Biochemist: The target is a MIP18 family-like domain-containing protein: MITTEEIKNKLKEVVDPELGVNIVDLGLVYEIREDKGNINILMTLTTPGCPMAAGFTQEVERKIRQIKGVKKVRVDLTFDPPWTPDKMSKEARKKLGWRT

The starting minibinder is: SEREREAERMQRQLKSILEFFLFLLKKREDSDSAFYYRWYDYIRSLYDEYKRRFGGKLDDEIERLFDEVERAIRERRRRQ

Predicted structure:
């Protein structure tokens, strides 16, 4: 059984190169679903016009496939709701110096 | 009303995004202009959308913050 925590820990290895913070702490991961090794990630980006969007989803998929027992990975992008800085964790805010 | 609560949520979101972008502009004076102009284009599109959705009536604080963003972007362009 692949746990949500295992998936989150793997997703923390994916860093937004523009902000220098991992996508979990940025609050970019909206939903994680696991069913019998089939993983679905619903995520966003800080801005919808990012030219690296495809690279982001490919990196997420690649990292999740490293988890033992993963069969299929689907990564979907949404901008509804749009990302806001309030979605950032305390760790992300501390790293950026935002409203610490 | 439900419409009023939604408007408040959306304006809080826009305010938060504006404040964060101003923070980034001040904190990171690096030369990567493409990042900041992409953010500005997004912020402008949100501002225009929200203003249209609410009949041109955004809070005075939002208007002030957006004007501040506009000034900060002009300052950054001038340095380039």
């Amino acid at each position: 059984m692949i746990t949500t925590e295992e998936i989150k820990n793997k997703l923390k290895e994916v860093v937004d190169p523009e902000l220098g913070v991992n996508i979990v702490d940025l609050g970019l991961v909206y939903e994680i679903r696991e069913d019998k090794g089939n993983i679905n990630i619903l995520m966003t980006l800080t801005t919808p016009g990012c030219p690296m969007a495809a690279g982001f989803t490919q990196e997420v998929e690649r990292k999740i496939r490293q988890i033992k027992g993963v069969k299929k990975v689907r990564v979907d992008l949404t901008f509804d709701p749009p990302w806001t800085p309030d979605k950032m964790s305390k760790e992300a805010r501390k790293k950026l110096g935002w409203r610490t | 009303s439900e419409r009023e609560r939604e408007a408040e949520r959306m304006q809080r979101q826009l305010k938060s995004i504006l404040e964060f972008f101003l923070f980034l502009l001040k904190k990171r004076e690096d030369s990567d202009s493409a990042f900041y102009y992409r953010w500005y284009d997004y912020i402008r599109s949100l501002y225009d959308e929200y203003k249209r959705r609410f009949g041109g009536k955004l809070d005075d604080e939002i208007e002030r913050l957006f004007d501040e963003v506009e000034r900060a972007i002009r300052e950054r362009r001038r340095r380039q």

Structural biologist: All structures and binding effects here are model predictions, and experiments might show otherwise.

Biochemist: The first round puts valine in place of the binder's Phe20, methionine in place of Phe23 and tyrosine in place of Trp39. What happens?

Structural biologist: The modelled interaction gets far weaker, with no reliable placement on the target. In the starting design, Phe20 on helix 1 nestles among the target's Trp83, Pro85, Met88, Leu96 and Trp98, with Phe23 alongside. Valine may be too small for that hydrophobic patch, though all three substitutions are suspects.

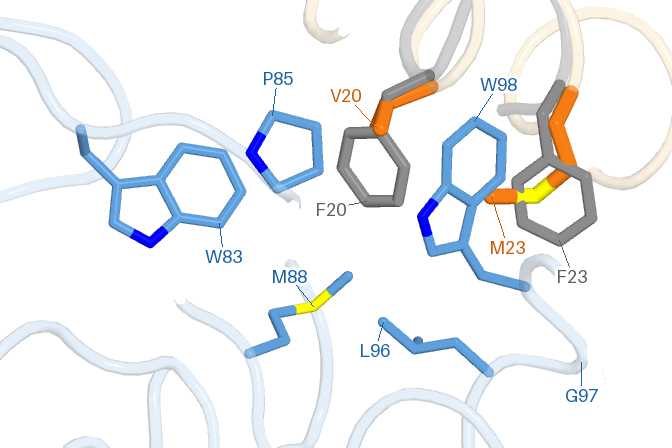
Valine in place of Phe20 and methionine in place of Phe23, overlaid on the earlier pose near target Trp83 and Trp98, with old side chains gray, new ones orange and target residues blue. Only one of the repeated predictions is pictured each time, with dashes for its possible hydrogen bonds; the discussion ignores those that don't recur across predictions.

Biochemist: What about aspartate in place of Glu19 and glutamine in place of Trp39?

Structural biologist: This variant is predicted to bind more tightly and becomes the parent sequence. Asp19 keeps the salt bridge to the target's Arg99 and adds contact with its Trp98. On helix 2, Trp39 lay against the target's Thr46, Thr47 and Trp83, whereas Gln39 hydrogen-bonds to Thr47. A polar partner may suit that threonine, but either substitution could explain the gain.

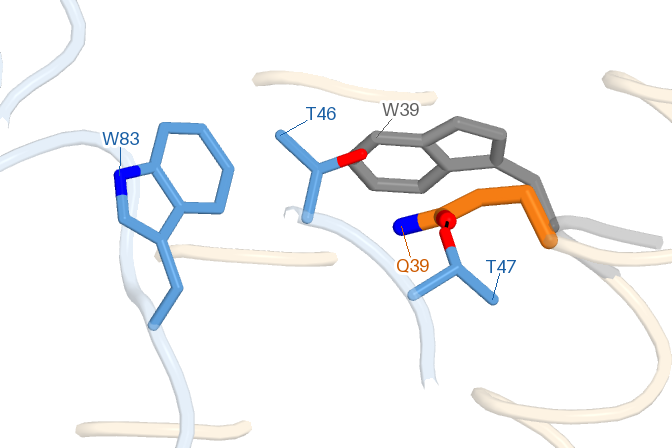
Glutamine in place of Trp39, near target Thr46, Thr47 and Trp83.

Biochemist: And tryptophan in place of Phe20, with histidine in place of Lys27?

Structural biologist: Predicted binding is weaker. Trp20 keeps most of phenylalanine's partners but loses the target's Leu96, which His27 also fails to reach, though lysine only grazed it. The binder's Leu24 leaves the target's Leu19, so the larger ring may unsettle nearby packing.

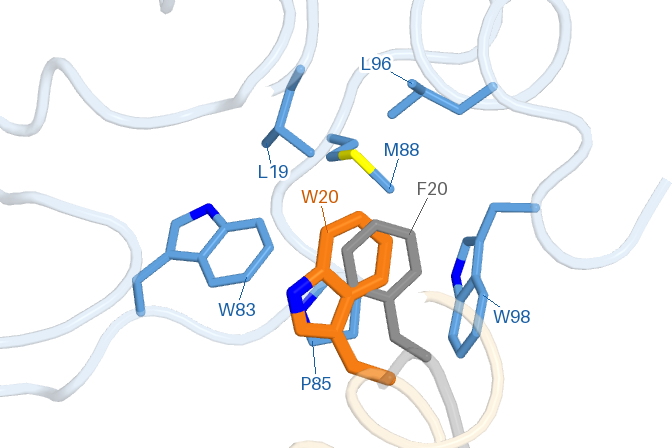
Tryptophan in place of Phe20, among target Trp83, Leu96 and Trp98.

Biochemist: How does glutamate in place of Gln13 fare, with isoleucine in place of Ser31?

Structural biologist: The modelled interaction is about the same, so the parent sequence stays. Glu13 retains the target's Thr84 but loses Pro82, and Ile31, in the binder's loop, only brushes the target's Glu18 and Leu19. Small gains and losses may cancel.

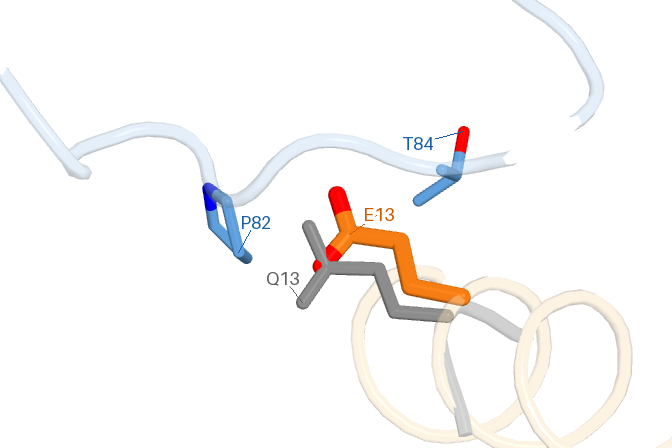
Glutamate in place of Gln13, beside target Pro82 and Thr84.

Biochemist: Suppose we take phenylalanine in place of Asp19 and glutamate in place of Phe20?

Structural biologist: That is predicted to bind far more weakly, and its position becomes uncertain. Phenylalanine cannot form a salt bridge with the target's Arg99, while glutamate would bring charge into the hydrophobic patch. Both sites probably get the opposite of the chemistry they need.

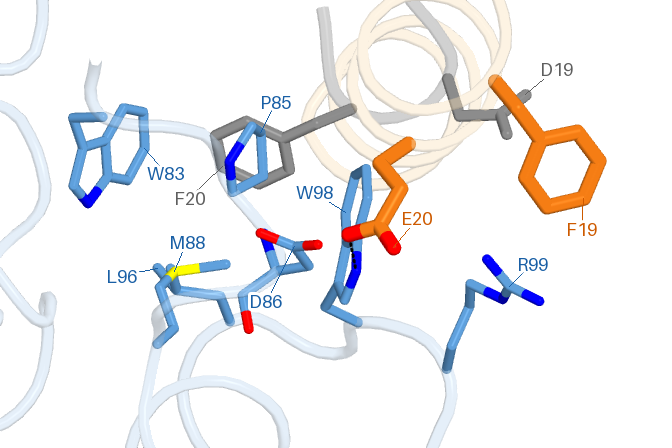
Phenylalanine in place of Asp19 and glutamate in place of Phe20, near target Trp83, Trp98 and Arg99.

Biochemist: What comes of asparagine in place of Phe20 and methionine in place of Phe35?

Structural biologist: Again the modelled interaction gets much weaker, without a dependable arrangement. A small polar amide seems a poor replacement for the ring at 20, although losing Phe35, which rests against the target's Glu18, could contribute.

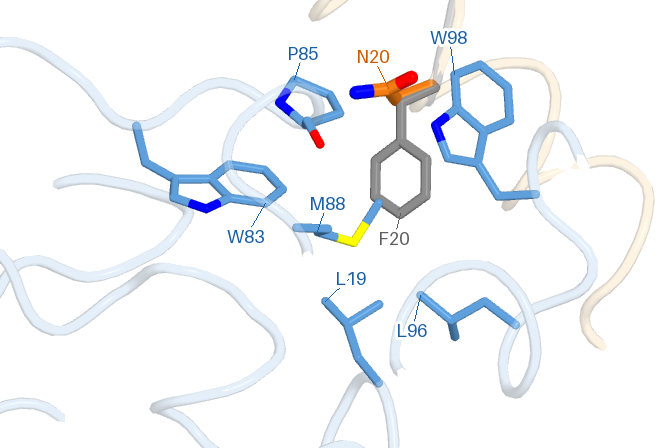
Asparagine in place of Phe20, overlaid on the earlier pose near target Trp83, Met88 and Trp98.

Biochemist: Now glutamate in place of Gln13, phenylalanine in place of Lys15 and histidine in place of Phe23?

Structural biologist: Predicted binding is essentially unchanged, and the parent sequence stands. His23 keeps phenylalanine's contact with the target's Gly97 and Trp98 while hydrogen-bonding to the backbone of Leu96 and Gly97. Phe15 removes a positive charge near the target's Arg99, and Glu13 again loses Pro82. The favorable-looking changes bring no net gain.

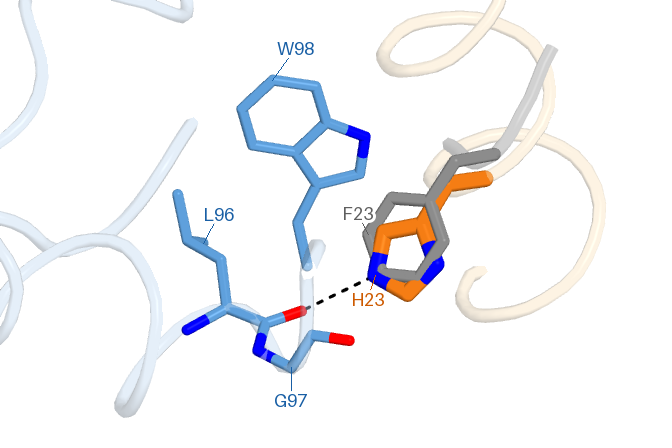
Histidine in place of Phe23, beside target Leu96, Gly97 and Trp98.

Biochemist: And glutamate in place of Gln13, threonine in place of Ile17 and proline in place of Asp32?

Structural biologist: The modelled interaction gets weaker. Ile17 leaned on the target's Thr84, but the smaller, more polar threonine only skims Pro85. Position 32 has no lasting target contact either way, though proline could constrain the loop. Glu13 was tolerated in earlier combinations, making the other two likelier causes.

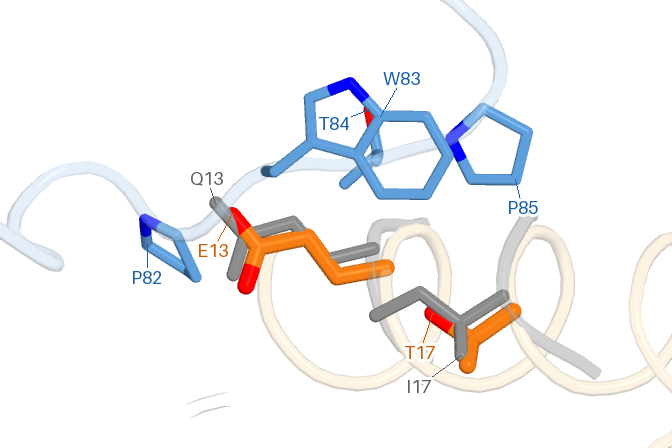
Glutamate in place of Gln13 and threonine in place of Ile17, near target Thr84 and Pro85.

Biochemist: What about asparagine in place of Ser16 and arginine in place of Leu24?

Structural biologist: The pair is predicted to bind more weakly. Asn16 keeps serine's hydrogen bond to the target's Asp86 and adds bonding to Arg99. However, Arg24 sets a charged side chain against the target's hydrophobic Leu19, and the binder's Arg28 loses its hydrogen bond to the target's Glu18 backbone. Those costs may outweigh the additions.

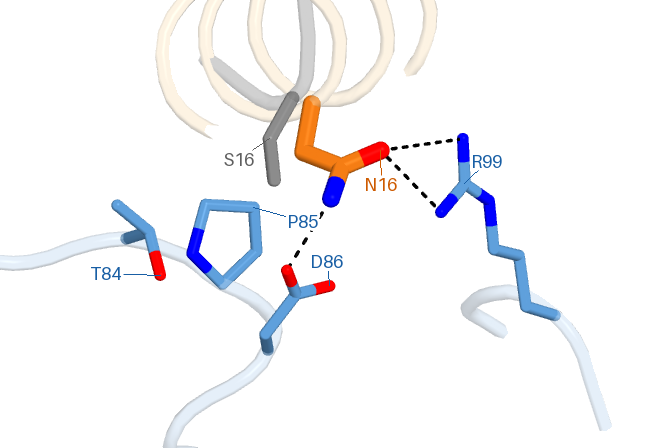
Asparagine in place of Ser16, near target Pro85, Asp86 and Arg99.

Biochemist: How about isoleucine in place of Phe23 and proline in place of Lys27?

Structural biologist: Predicted binding is far weaker. Ile23 retains the target's Trp98 but loses Leu96 and Gly97, and proline may distort the end of helix 1. The binder's Arg28 and Gln39 also lose hydrogen bonds, suggesting a wider disturbance.

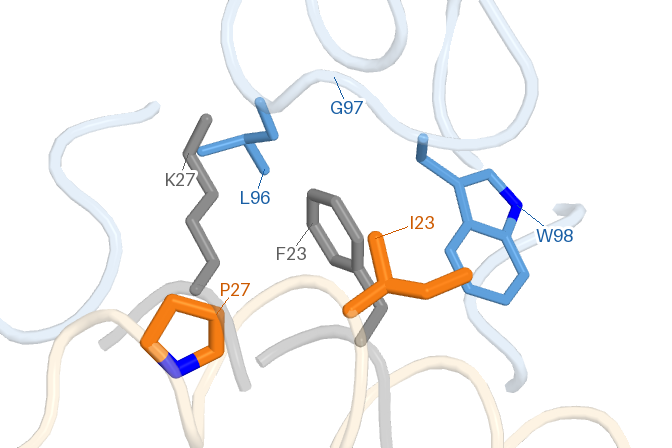
Isoleucine in place of Phe23 and proline in place of Lys27, near target Leu96, Gly97 and Trp98.

Biochemist: Then valine in place of Ser16, histidine in place of Phe23 and glutamate in place of Asp30?

Structural biologist: The modelled interaction gets stronger, and this becomes the parent sequence. Val16 trades serine's hydrogen bond to the target's Asp86 for hydrophobic contact with Pro85 and Trp98. His23 lies against the target's Gly97 and Trp98 and hydrogen-bonds to the Leu96 backbone, while Glu30 stays clear of the interface. His23 brought no net gain in its earlier combination, so valine is a plausible contributor, though it is not isolated.

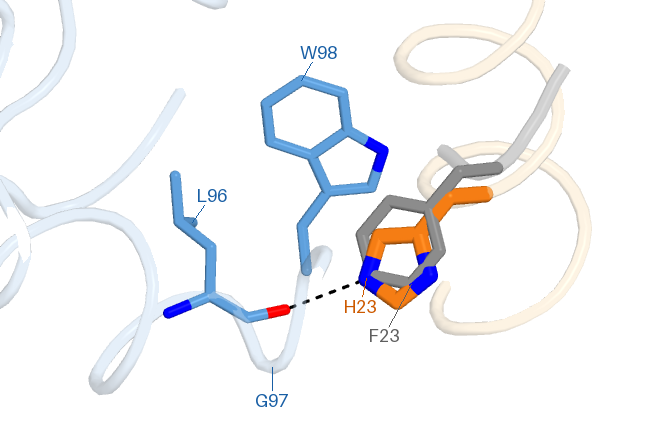
Histidine in place of Phe23, with target Leu96, Gly97 and Trp98.

Biochemist: What happens with threonine in place of Ile17, lysine in place of Tyr47 and proline in place of Lys57?

Structural biologist: This is predicted to bind more weakly. Ile17 now meets the target's Thr84 and Pro85, and threonine keeps only a faint touch on Pro85. Binder positions 47 and 57 make no persistent target contact, but could affect the fold.

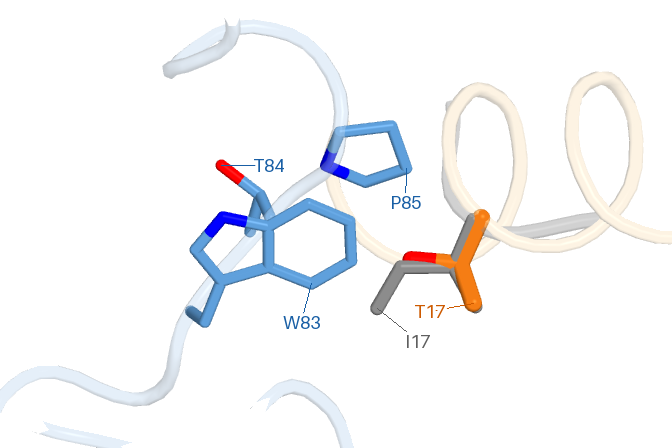
Threonine in place of Ile17, near target Thr84 and Pro85.

Biochemist: And tryptophan in place of Asp19, leucine in place of Phe35 and histidine in place of Gln39?

Structural biologist: The modelled interaction gets far weaker, leaving no trustworthy complex. Asp19 was hydrogen-bonding to the target's Trp98 and pairing with Arg99, and tryptophan has no charge to offer. Helix 2's contacts with the target's Glu18 and Thr47 are also at stake, so the cause is unresolved.

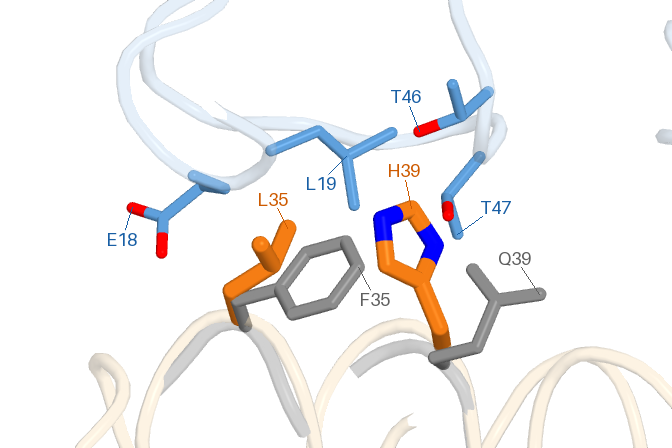
Leucine in place of Phe35 and histidine in place of Gln39, overlaid on the earlier pose near target Glu18 and Thr47.

Biochemist: What of asparagine in place of Lys27, isoleucine in place of Arg28 and threonine in place of Gln39?

Structural biologist: Binding is predicted to be much weaker. Arg28 hydrogen-bonded to the backbone of the target's Glu18 and Leu19, which isoleucine's side chain cannot do. Thr39 touches the target's Thr47 without glutamine's hydrogen bond, and Asn27 loses only glancing contacts. The missing polar anchors probably matter most.

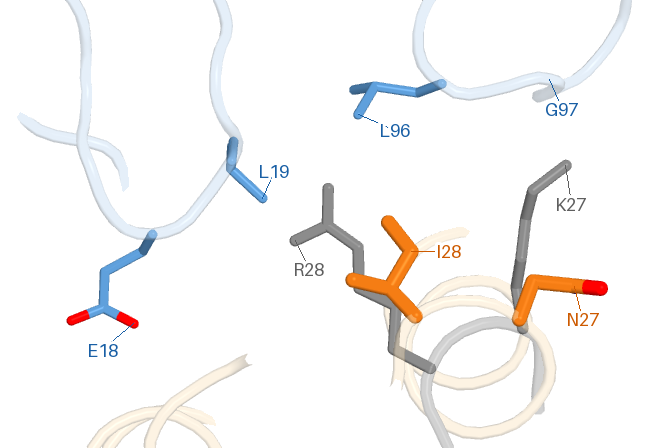
Isoleucine in place of Arg28 and asparagine in place of Lys27, near target Glu18, Leu19 and Leu96.

Biochemist: Suppose it is serine in place of His23, lysine in place of Arg28 and leucine in place of Phe35?

Structural biologist: The modelled interaction gets much weaker, and the binder cannot be placed with confidence. Serine lacks a ring to lay against the target's Trp98, lysine keeps arginine's charge without its forked hydrogen-bonding group, and leucine offers the target's Glu18 less surface. Any of these could be responsible.

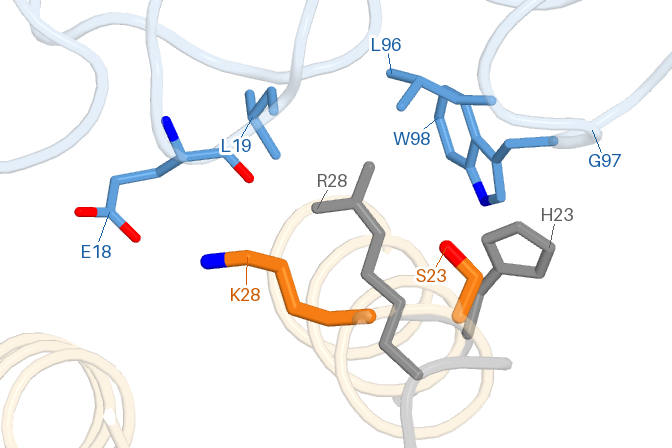
Serine in place of His23 and lysine in place of Arg28, overlaid on the earlier pose near target Glu18, Leu19 and Trp98.

Biochemist: And glutamate in place of Gln13 with arginine in place of Glu63?

Structural biologist: Predicted binding holds level, so the parent sequence remains. Glutamate meets the target's Thr84 as the similarly shaped glutamine did, and position 63, on helix 3, stays out of contact.

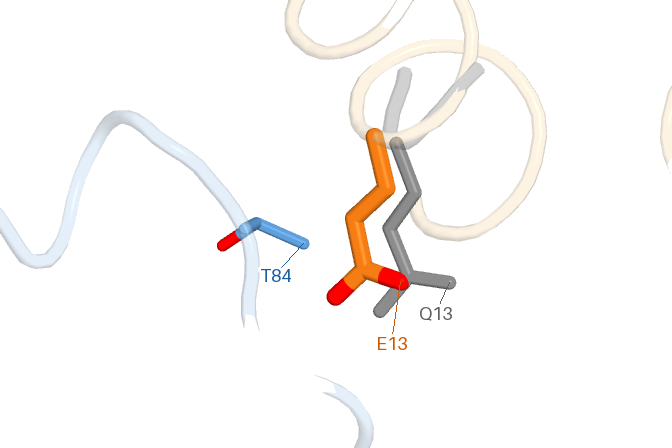
Glutamate in place of Gln13, beside target Thr84.

Biochemist: How do isoleucine in place of His23 and serine in place of Tyr42 fare?

Structural biologist: Together they are predicted to bind far more weakly. Ile23 keeps the target's Trp98 but loses Gly97 and the hydrogen bond to Leu96. Tyr42 covered the target's Thr47 and Pro48, which serine scarcely reaches. Both sites may need a flat ring.

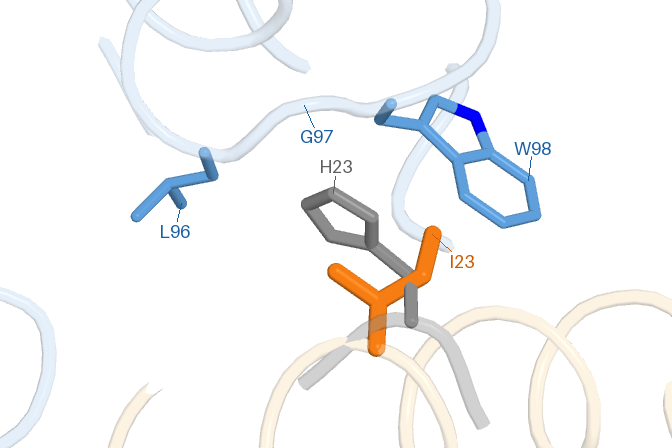
Isoleucine in place of His23, near target Leu96, Gly97 and Trp98.

Biochemist: What about threonine in place of Leu24, asparagine in place of Arg28 and tryptophan in place of Tyr42?

Structural biologist: The modelled interaction gets far weaker, with no credible docking. The shorter side chains may fall short of the target's Glu18 and Leu19, and tryptophan might crowd its Thr47 and Pro48, but that is conjecture.

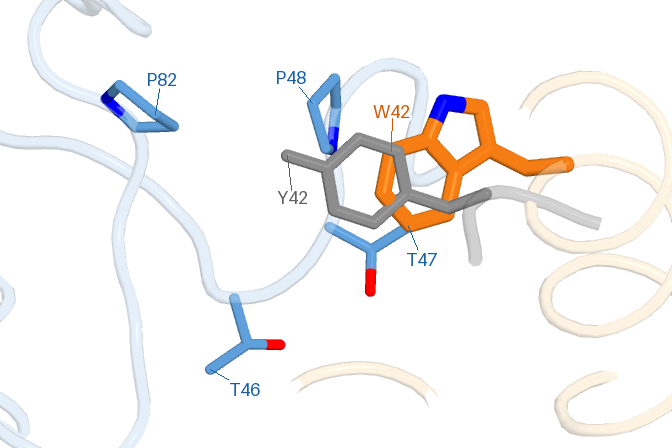
Tryptophan in place of Tyr42, near target Thr47 and Pro48.

Biochemist: And glutamate in place of Gln13 with proline in place of Asp32?

Structural biologist: This variant is predicted to bind more weakly, which the contacts don't explain: Glu13 still meets the target's Thr84, and Pro32 stays off the interface. Since Glu13 was tolerated alongside Arg63, I suspect proline restricts the loop that carries Arg28.

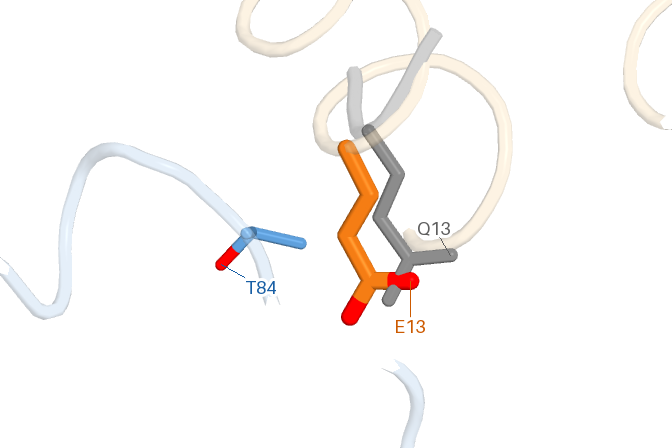
Glutamate in place of Gln13, next to target Thr84.

Biochemist: Which design comes out best overall?

Structural biologist: The parent sequence from round eleven, carrying Val16, Asp19, His23, Glu30 and Gln39. It is predicted to bind more tightly than the starting design, with a confidently modelled interface.

Its sequence is: SEREREAERMQRQLKVILDFFLHLLKKREESDSAFYYRQYDYIRSLYDEYKRRFGGKLDDEIERLFDEVERAIRERRRRQ

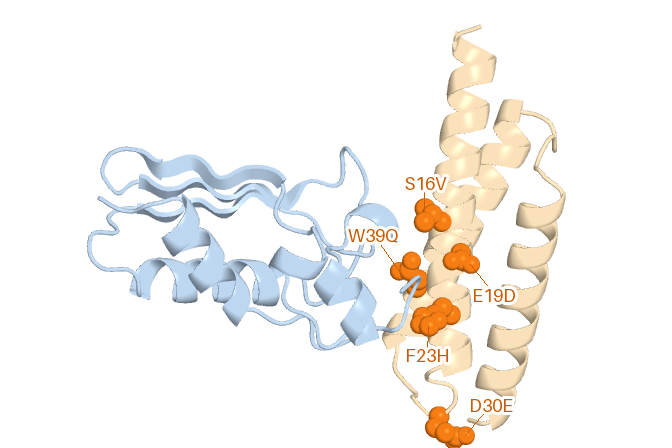
The final complex, with the target pale blue, the binder pale orange and side chains that differ from the start as orange spheres.

Biochemist: So what does this target want from a binder?

Structural biologist: On helix 1, the predictions favor phenylalanine at 20, in the hydrophobic patch between the target's Trp83 and Trp98, supported by nonpolar Val16, Ile17 and Leu24. They favor an acid at 19 for the target's Arg99, and a ring at 23, with histidine also able to bond to the target's backbone. Position 13 accepts glutamine or glutamate.

Beyond that helix, they favor Arg28 for the backbone of the target's Glu18 and Leu19, Phe35 against Glu18, Gln39 bonding to Thr47, and Tyr42 over Thr47 and Pro48.

Substitutions always came in groups, so individual preferences are inferences. Still, the predictions argue against replacing Phe20 or Arg28, losing the acid at 19 or the ring at 23, making 17 or 24 polar, and putting proline at 27 or 32.